Side-chain changes in a minibinder against human receptor-type tyrosine-protein phosphatase S

Target, a fibronectin type-III domain of the phosphatase: SPKNFKVKMIMKTSVLLSWEFPDNYNSPTPYKIQYNGLTLDVDGRTTKKLITHLKPHTFYNFVLTNRGSSLGGLQQTVTAWTAFN

Starting binder, 90 residues: MQREVFDKILEYLYSQGEYIDPDAIDKDIDEDGNFNIFVDTDDFVAVIVIDKKGNIILFSKKRESEGSYRNIKVKNVEEFIKEFKKVLAQ

Computed backbone of the complex, before any changes:
Amino acid sequence: SPKNFKVKMIMKTSVLLSWEFPDNYNSPTPYKIQYNGLTLDVDGRTTKKLITHLKPHTFYNFVLTNRGSSLGGLQQTVTAWTAFN
Amino acid sequence: MQREVFDKILEYLYSQGEYIDPDAIDKDIDEDGNFNIFVDTDDFVAVIVIDKKGNIILFSKKRESEGSYRNIKVKNVEEFIKEFKKVLAQ
Repeated sequence: SPKNFKVKMIMKTSVLLSWEFPDNYNSPTPYKIQYNGLTLDVDGRTTKKLITHLKPHTFYNFVLTNRGSSLGGLQQTVTAWTAFN
Repeated sequence: MQREVFDKILEYLYSQGEYIDPDAIDKDIDEDGNFNIFVDTDDFVAVIVIDKKGNIILFSKKRESEGSYRNIKVKNVEEFIKEFKKVLAQ
């Protein structure tokens, strides 16, 4: 699974998220990010994603999991309050 | 137009190796079709959003700031460079 999932920048309607590749990452697989009932597919060769169309000053819980991993289900969670203005 | 703006901004950012490690530059395309560029250095974080019409929004914050960010809409690549130099100078 990816490592060190964190929030890099919080904006009014967007949040920049980042992570690191897992150890022994020879065959990159897609990740997914789940938030607010939505699922966003993310290319397994990337380490950042801008999440858009968020409401201002709203709490979001972002869950990152890898897809297609034989390990299944391992996930990390970060939270953010979007900016008020 | 969008691709040309994106390519020119990337070319500029990669030319700033004195200030920006190439490994600090990332990019994606979001669900609205915006081309996004991320610059994540020890000193600052910047997000550059380029829409399908070629409009540019620059978001930035210093690494140590309490989560406050600034943003500015710029008309073209030349104006982007002027504003981005201010980010580099902080």

The site lay across several target strands and their adjoining loops. It held a hydrophobic patch of Met9, Met11, Leu16 and Leu50, along with the polar residues Lys8, Lys12, Lys48, Lys49 and His53. The binder faced it with four strands and nearby loops. All structures and contacts here were computed, and effects on binding were estimated from those models rather than measured. Each variant was built on and compared with the current lead, initially the starting binder.

The first variant combined N36G and F59V. Binder Asn36, in strand 2, had rested against target Leu50, and Phe59, in strand 4, against target Met11. The pair was predicted to be strongly deleterious, and no reliable complex emerged. Glycine may have loosened the strand while valine offered Met11 less surface, but the two effects could not be separated.

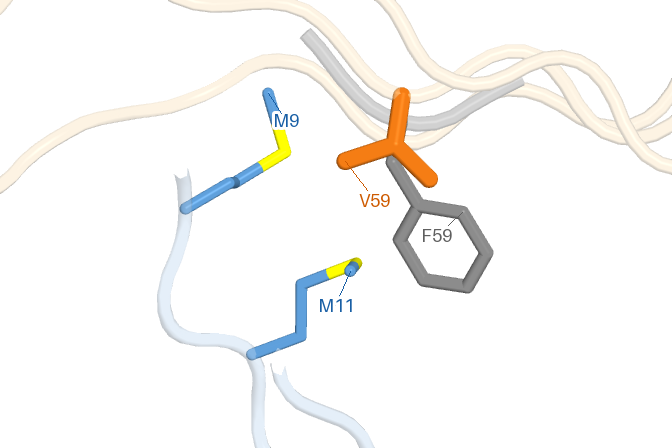
The F59V change near target Met9 and Met11, with the old side chain gray, the new one orange and target residues blue. These views use one predicted model apiece and draw its polar contacts as dashes; the text counts only contacts that most of the models share.

V47F enlarged a strand 3 residue of the binder that had touched target Leu16 and Leu50. It was predicted to be highly deleterious. The binder could not be placed with confidence, perhaps because an aromatic ring was too bulky for the space over the hydrophobic patch.

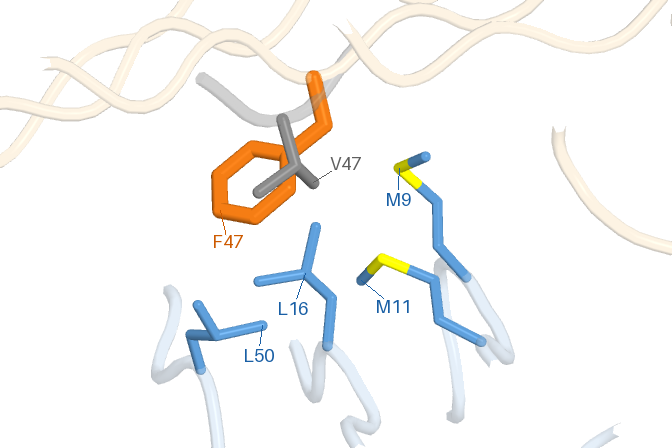
V47F beside target Met9, Met11, Leu16 and Leu50.

In strand 1, D26L replaced the binder aspartate that had formed a salt bridge with target Lys48. The prediction was strongly deleterious, with no dependable binding arrangement. Leucine is similar to aspartate in shape but uncharged, so the loss of the ion pair was the likely cause.

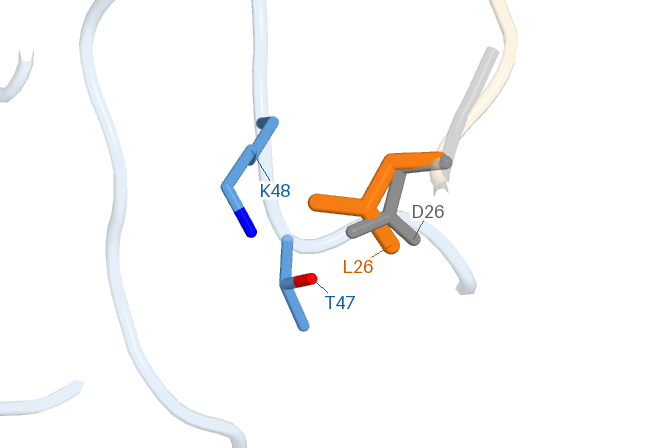
D26L, overlaid on the earlier design's pose, with target Thr47 and Lys48.

Binder Asp40, in strand 2, had lain against target Lys8 and Lys48 and formed salt bridges with both. Changing it to serine, D40S, was predicted to be severely deleterious and left the complex uncertain. Serine can make hydrogen bonds, but these lysines probably needed a full negative charge between them.

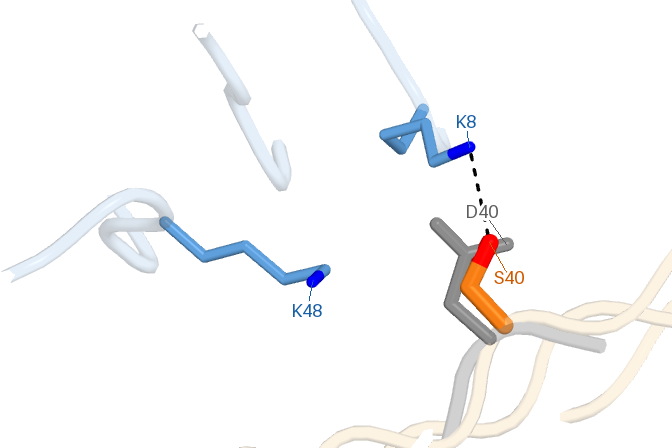
D40S with target Lys8 and Lys48.

V47I lengthened the binder valine over target Leu16 and Leu50 by one carbon. This was predicted to be neutral, and valine stayed. Isoleucine kept both contacts and also reached target Met9 and Met11. A modest branched side chain apparently fitted, although the wider contact brought no advantage.

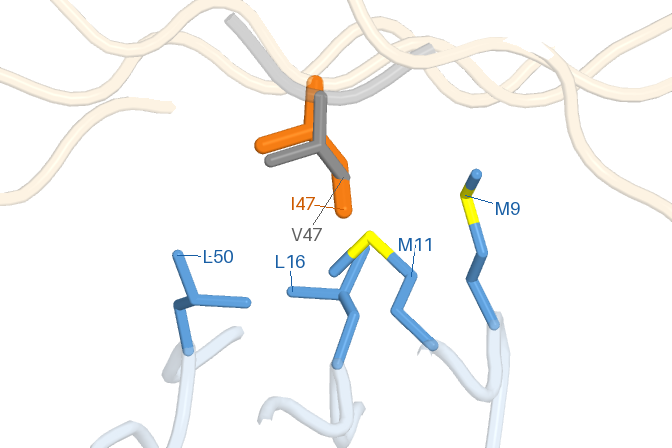
V47I among target Met9, Met11, Leu16 and Leu50.

K62L altered a strand 4 lysine of the binder that had made no consistent contact with the target. The change was predicted to be beneficial, and this variant became the current lead. Leu62 had no regular partner on the target either, so the contacts did not explain the gain.

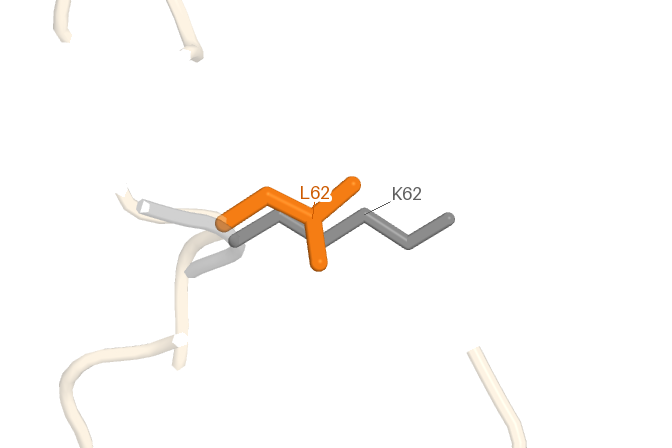
K62L, with no target residue near enough to draw.

The next variant paired D40Y with V45E. Binder Asp40 had bridged target Lys8 and Lys48, while Val45, in strand 3, had touched target Met9. Together the changes were predicted to be strongly deleterious, and the model gave no trustworthy placement. One removed an acid from the lysines and the other put an acid beside a methionine, so either could have been responsible.

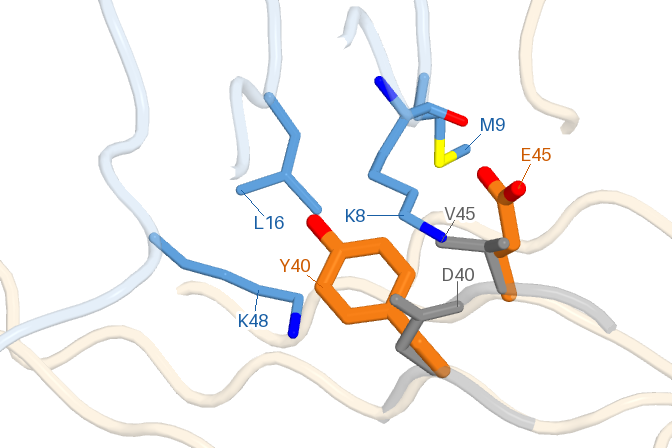
D40Y and V45E, overlaid on the earlier design's pose, with target Lys8, Met9, Leu16 and Lys48.

N36W put tryptophan at binder position 36, where asparagine only grazed target Leu50 in the current lead. A large deleterious effect was predicted, without a well-defined complex. Since there was little contact to lose, the position more likely lacked room for the indole ring.

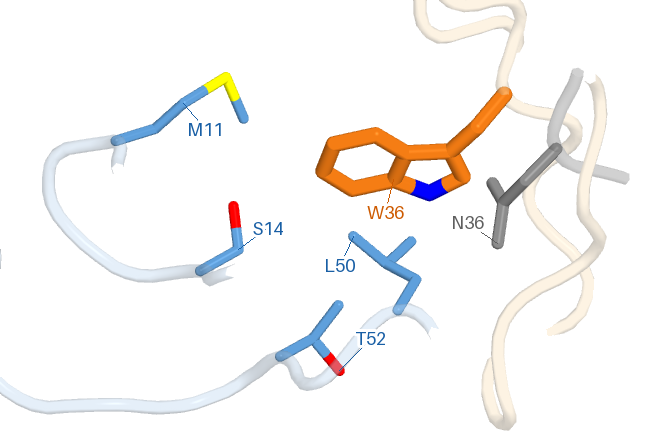
N36W near target Met11, Ser14, Leu50 and Thr52.

D32H and V47K were made together. Binder Asp32, in a loop, had leaned on target His53 and hydrogen-bonded to it, and Val47 had covered target Leu16 and Leu50. The combination was predicted to be highly deleterious, and its docking was unreliable. Burying a lysine among leucines was a plausible cause, though disturbing the bond to His53 may also have mattered.

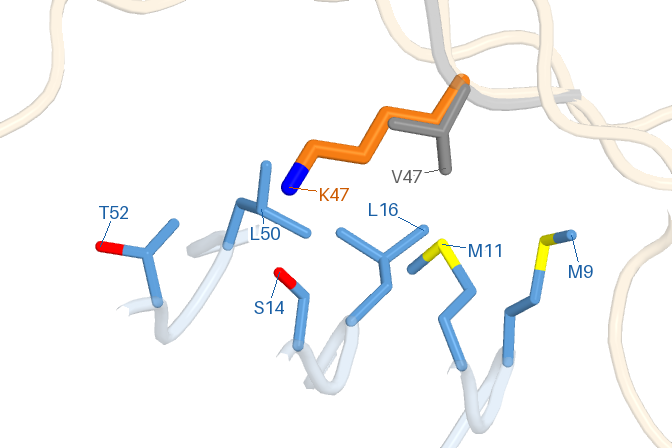
V47K, overlaid on the earlier design's pose, near target Met9, Met11, Leu16 and Leu50.

K52E reversed the charge of a binder loop residue that had no persistent contact with the target. It was predicted to be beneficial and joined K62L in the current lead. Glu52 made no lasting contact either, and a salt bridge between binder Asp28 and target Lys49 disappeared. The contacts thus offered no explanation, although a more negative binder may have suited this lysine-rich site.

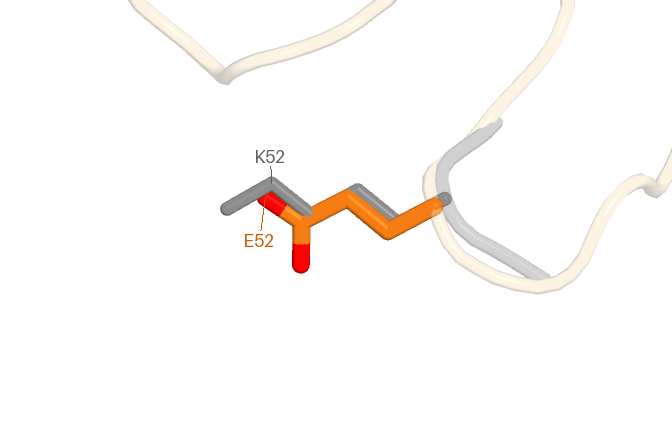
K52E, with no target residue within drawing range.

Y69I changed a binder loop tyrosine that had lain against target Met9 and Met11 and hydrogen-bonded to the backbone of target Lys12 and Asn85. The variant was predicted to be strongly deleterious. Ile69 touched target Met9 and Ile10 but lost Met11 and the hydrogen bonds. Elsewhere, binder Asp28 gained a hydrogen bond to the backbone of target Leu50, and binder Asp30 met target Thr52. These additions apparently could not replace tyrosine's combination of a flat ring and a polar tip.

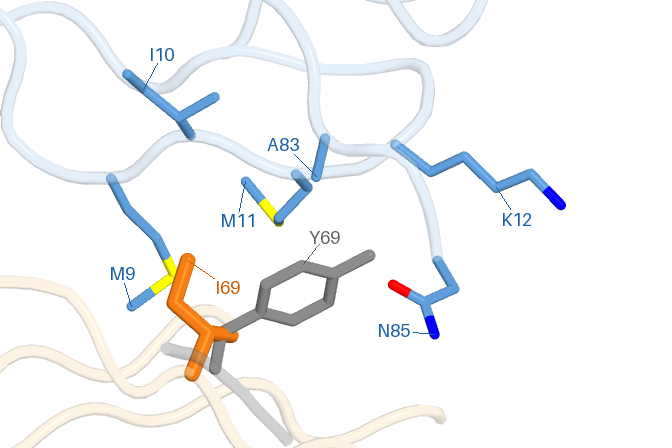
Y69I with target Met9, Ile10, Met11, Lys12, Ala83 and Asn85.

Another variant carried D30S and Y69W. Binder Asp30, in strand 1, had only brushed target Lys49, whereas Tyr69 had engaged both methionines and the target backbone. The predicted effect was severely deleterious, and no convincing complex formed. Tryptophan is larger than tyrosine and lacks its hydroxyl, which could account for this, but a contribution from D30S could not be excluded.

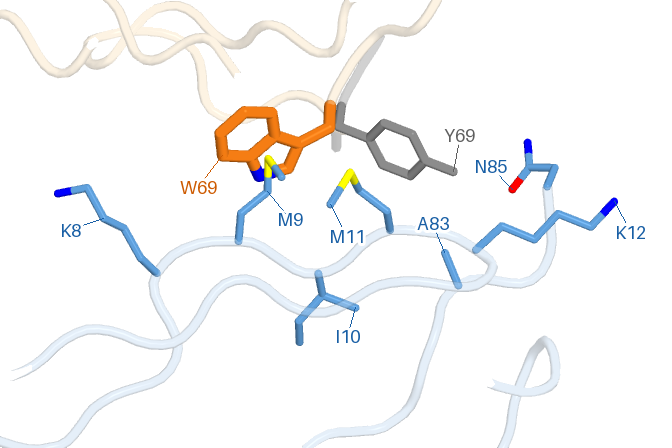
Y69W near target residues Lys8 through Lys12, Ala83 and Asn85.

Y69D exchanged the same binder tyrosine, with its methionine contacts and backbone hydrogen bonds, for a short acid. This was predicted to be strongly deleterious. Asp69 merely skimmed target Ile10 and the binder shifted, parting its Val47 from target Leu16 and its Lys61 from target Met9. The movement suggested that tyrosine had helped hold the whole binder in position.

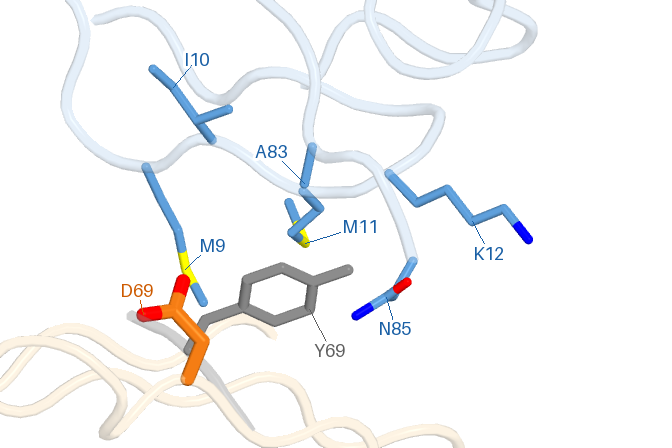
Y69D with target Met9, Ile10, Met11, Lys12, Ala83 and Asn85.

L58M and K61V both fell in binder strand 4, where Leu58 had made no regular target contact and Lys61 had rested on target Met9. The pair was predicted to be beneficial, and both changes entered the current lead. Met58 now lay against target Met11, while Val61 only just reached Met9. Binder Leu62 gained contact with target Met9 and binder Val45 with target Lys8, while binder Phe59 left Met11 and Val47 left Leu16. The strand may have settled more comfortably over the methionines, and shedding a positive charge may have helped, but neither change was tested alone.

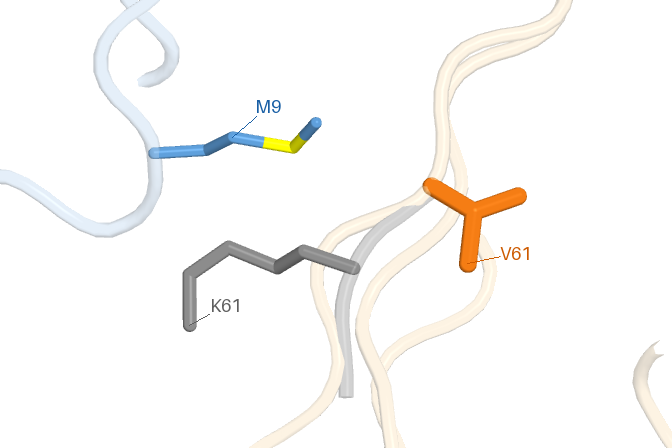
K61V beside target Met9, with the earlier binder overlaid on the variant's pose.

V49L extended a strand 3 residue of the binder that had been in marginal contact with target Leu50. The prediction was neutral, so the current lead was kept. Leu49 met target Leu50 more fully, and the salt bridge from binder Asp28 to target Lys49 returned, but these gains seemed to add little.

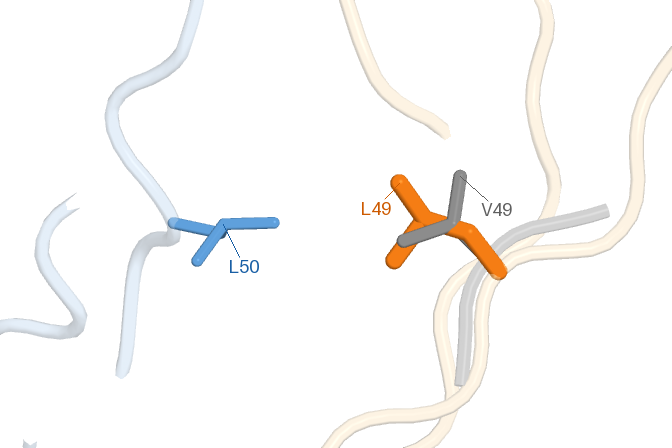
V49L next to target Leu50.

D40Y was made on its own, replacing the binder acid that had paired with target Lys8 and Lys48. It was predicted to be highly deleterious, with no secure placement on the target. This change therefore did not need V45E to do harm. As both small serine and large tyrosine fared poorly here, the missing charge was the simplest explanation.

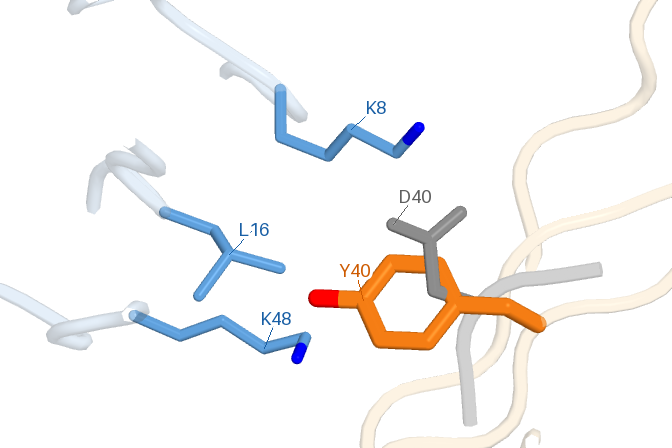
D40Y with target Lys8, Leu16 and Lys48.

The best design overall carried K52E, L58M, K61V and K62L. Its interface was modelled with confidence, and together the changes were predicted to be strongly beneficial relative to the start.

Final sequence: MQREVFDKILEYLYSQGEYIDPDAIDKDIDEDGNFNIFVDTDDFVAVIVIDEKGNIIMFSVLRESEGSYRNIKVKNVEEFIKEFKKVLAQ

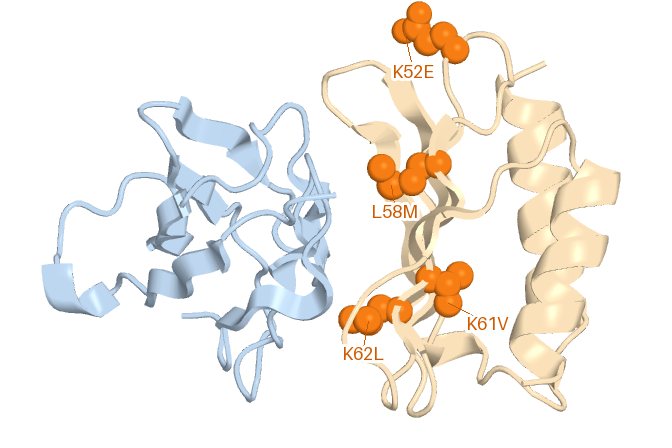
The whole final complex, with the target pale blue, the binder pale orange and side chains that differ from the start as orange spheres.

The predictions favored a binder that met the target's lysines with acids and its hydrophobic patch with well-fitted nonpolar groups. The clearest needs were binder Asp26 facing target Lys48, Asp40 bridging target Lys8 and Lys48, and Tyr69 covering the target methionines while bonding to the backbone. Binder position 47 suited a compact branched residue, valine or isoleucine, and position 49 accepted valine or leucine. A nonpolar strand 4 bearing Met58, Val61 and Leu62 was favored near target Met9 and Met11, as was glutamate over lysine at binder position 52. The final interface also used binder Phe38 against target Leu16, Lys48 and Leu50, Val45 against Lys8 and Met9, Glu31 against Leu40 and Lys49, and Asp32 against His53, though none of these binder residues was changed alone. The predictions disfavored removing the acids at binder positions 26 and 40, placing large aromatic rings at 36 or 47, and replacing Tyr69. Less certainly, because those changes came in pairs, they also disfavored charges at 45 or 47.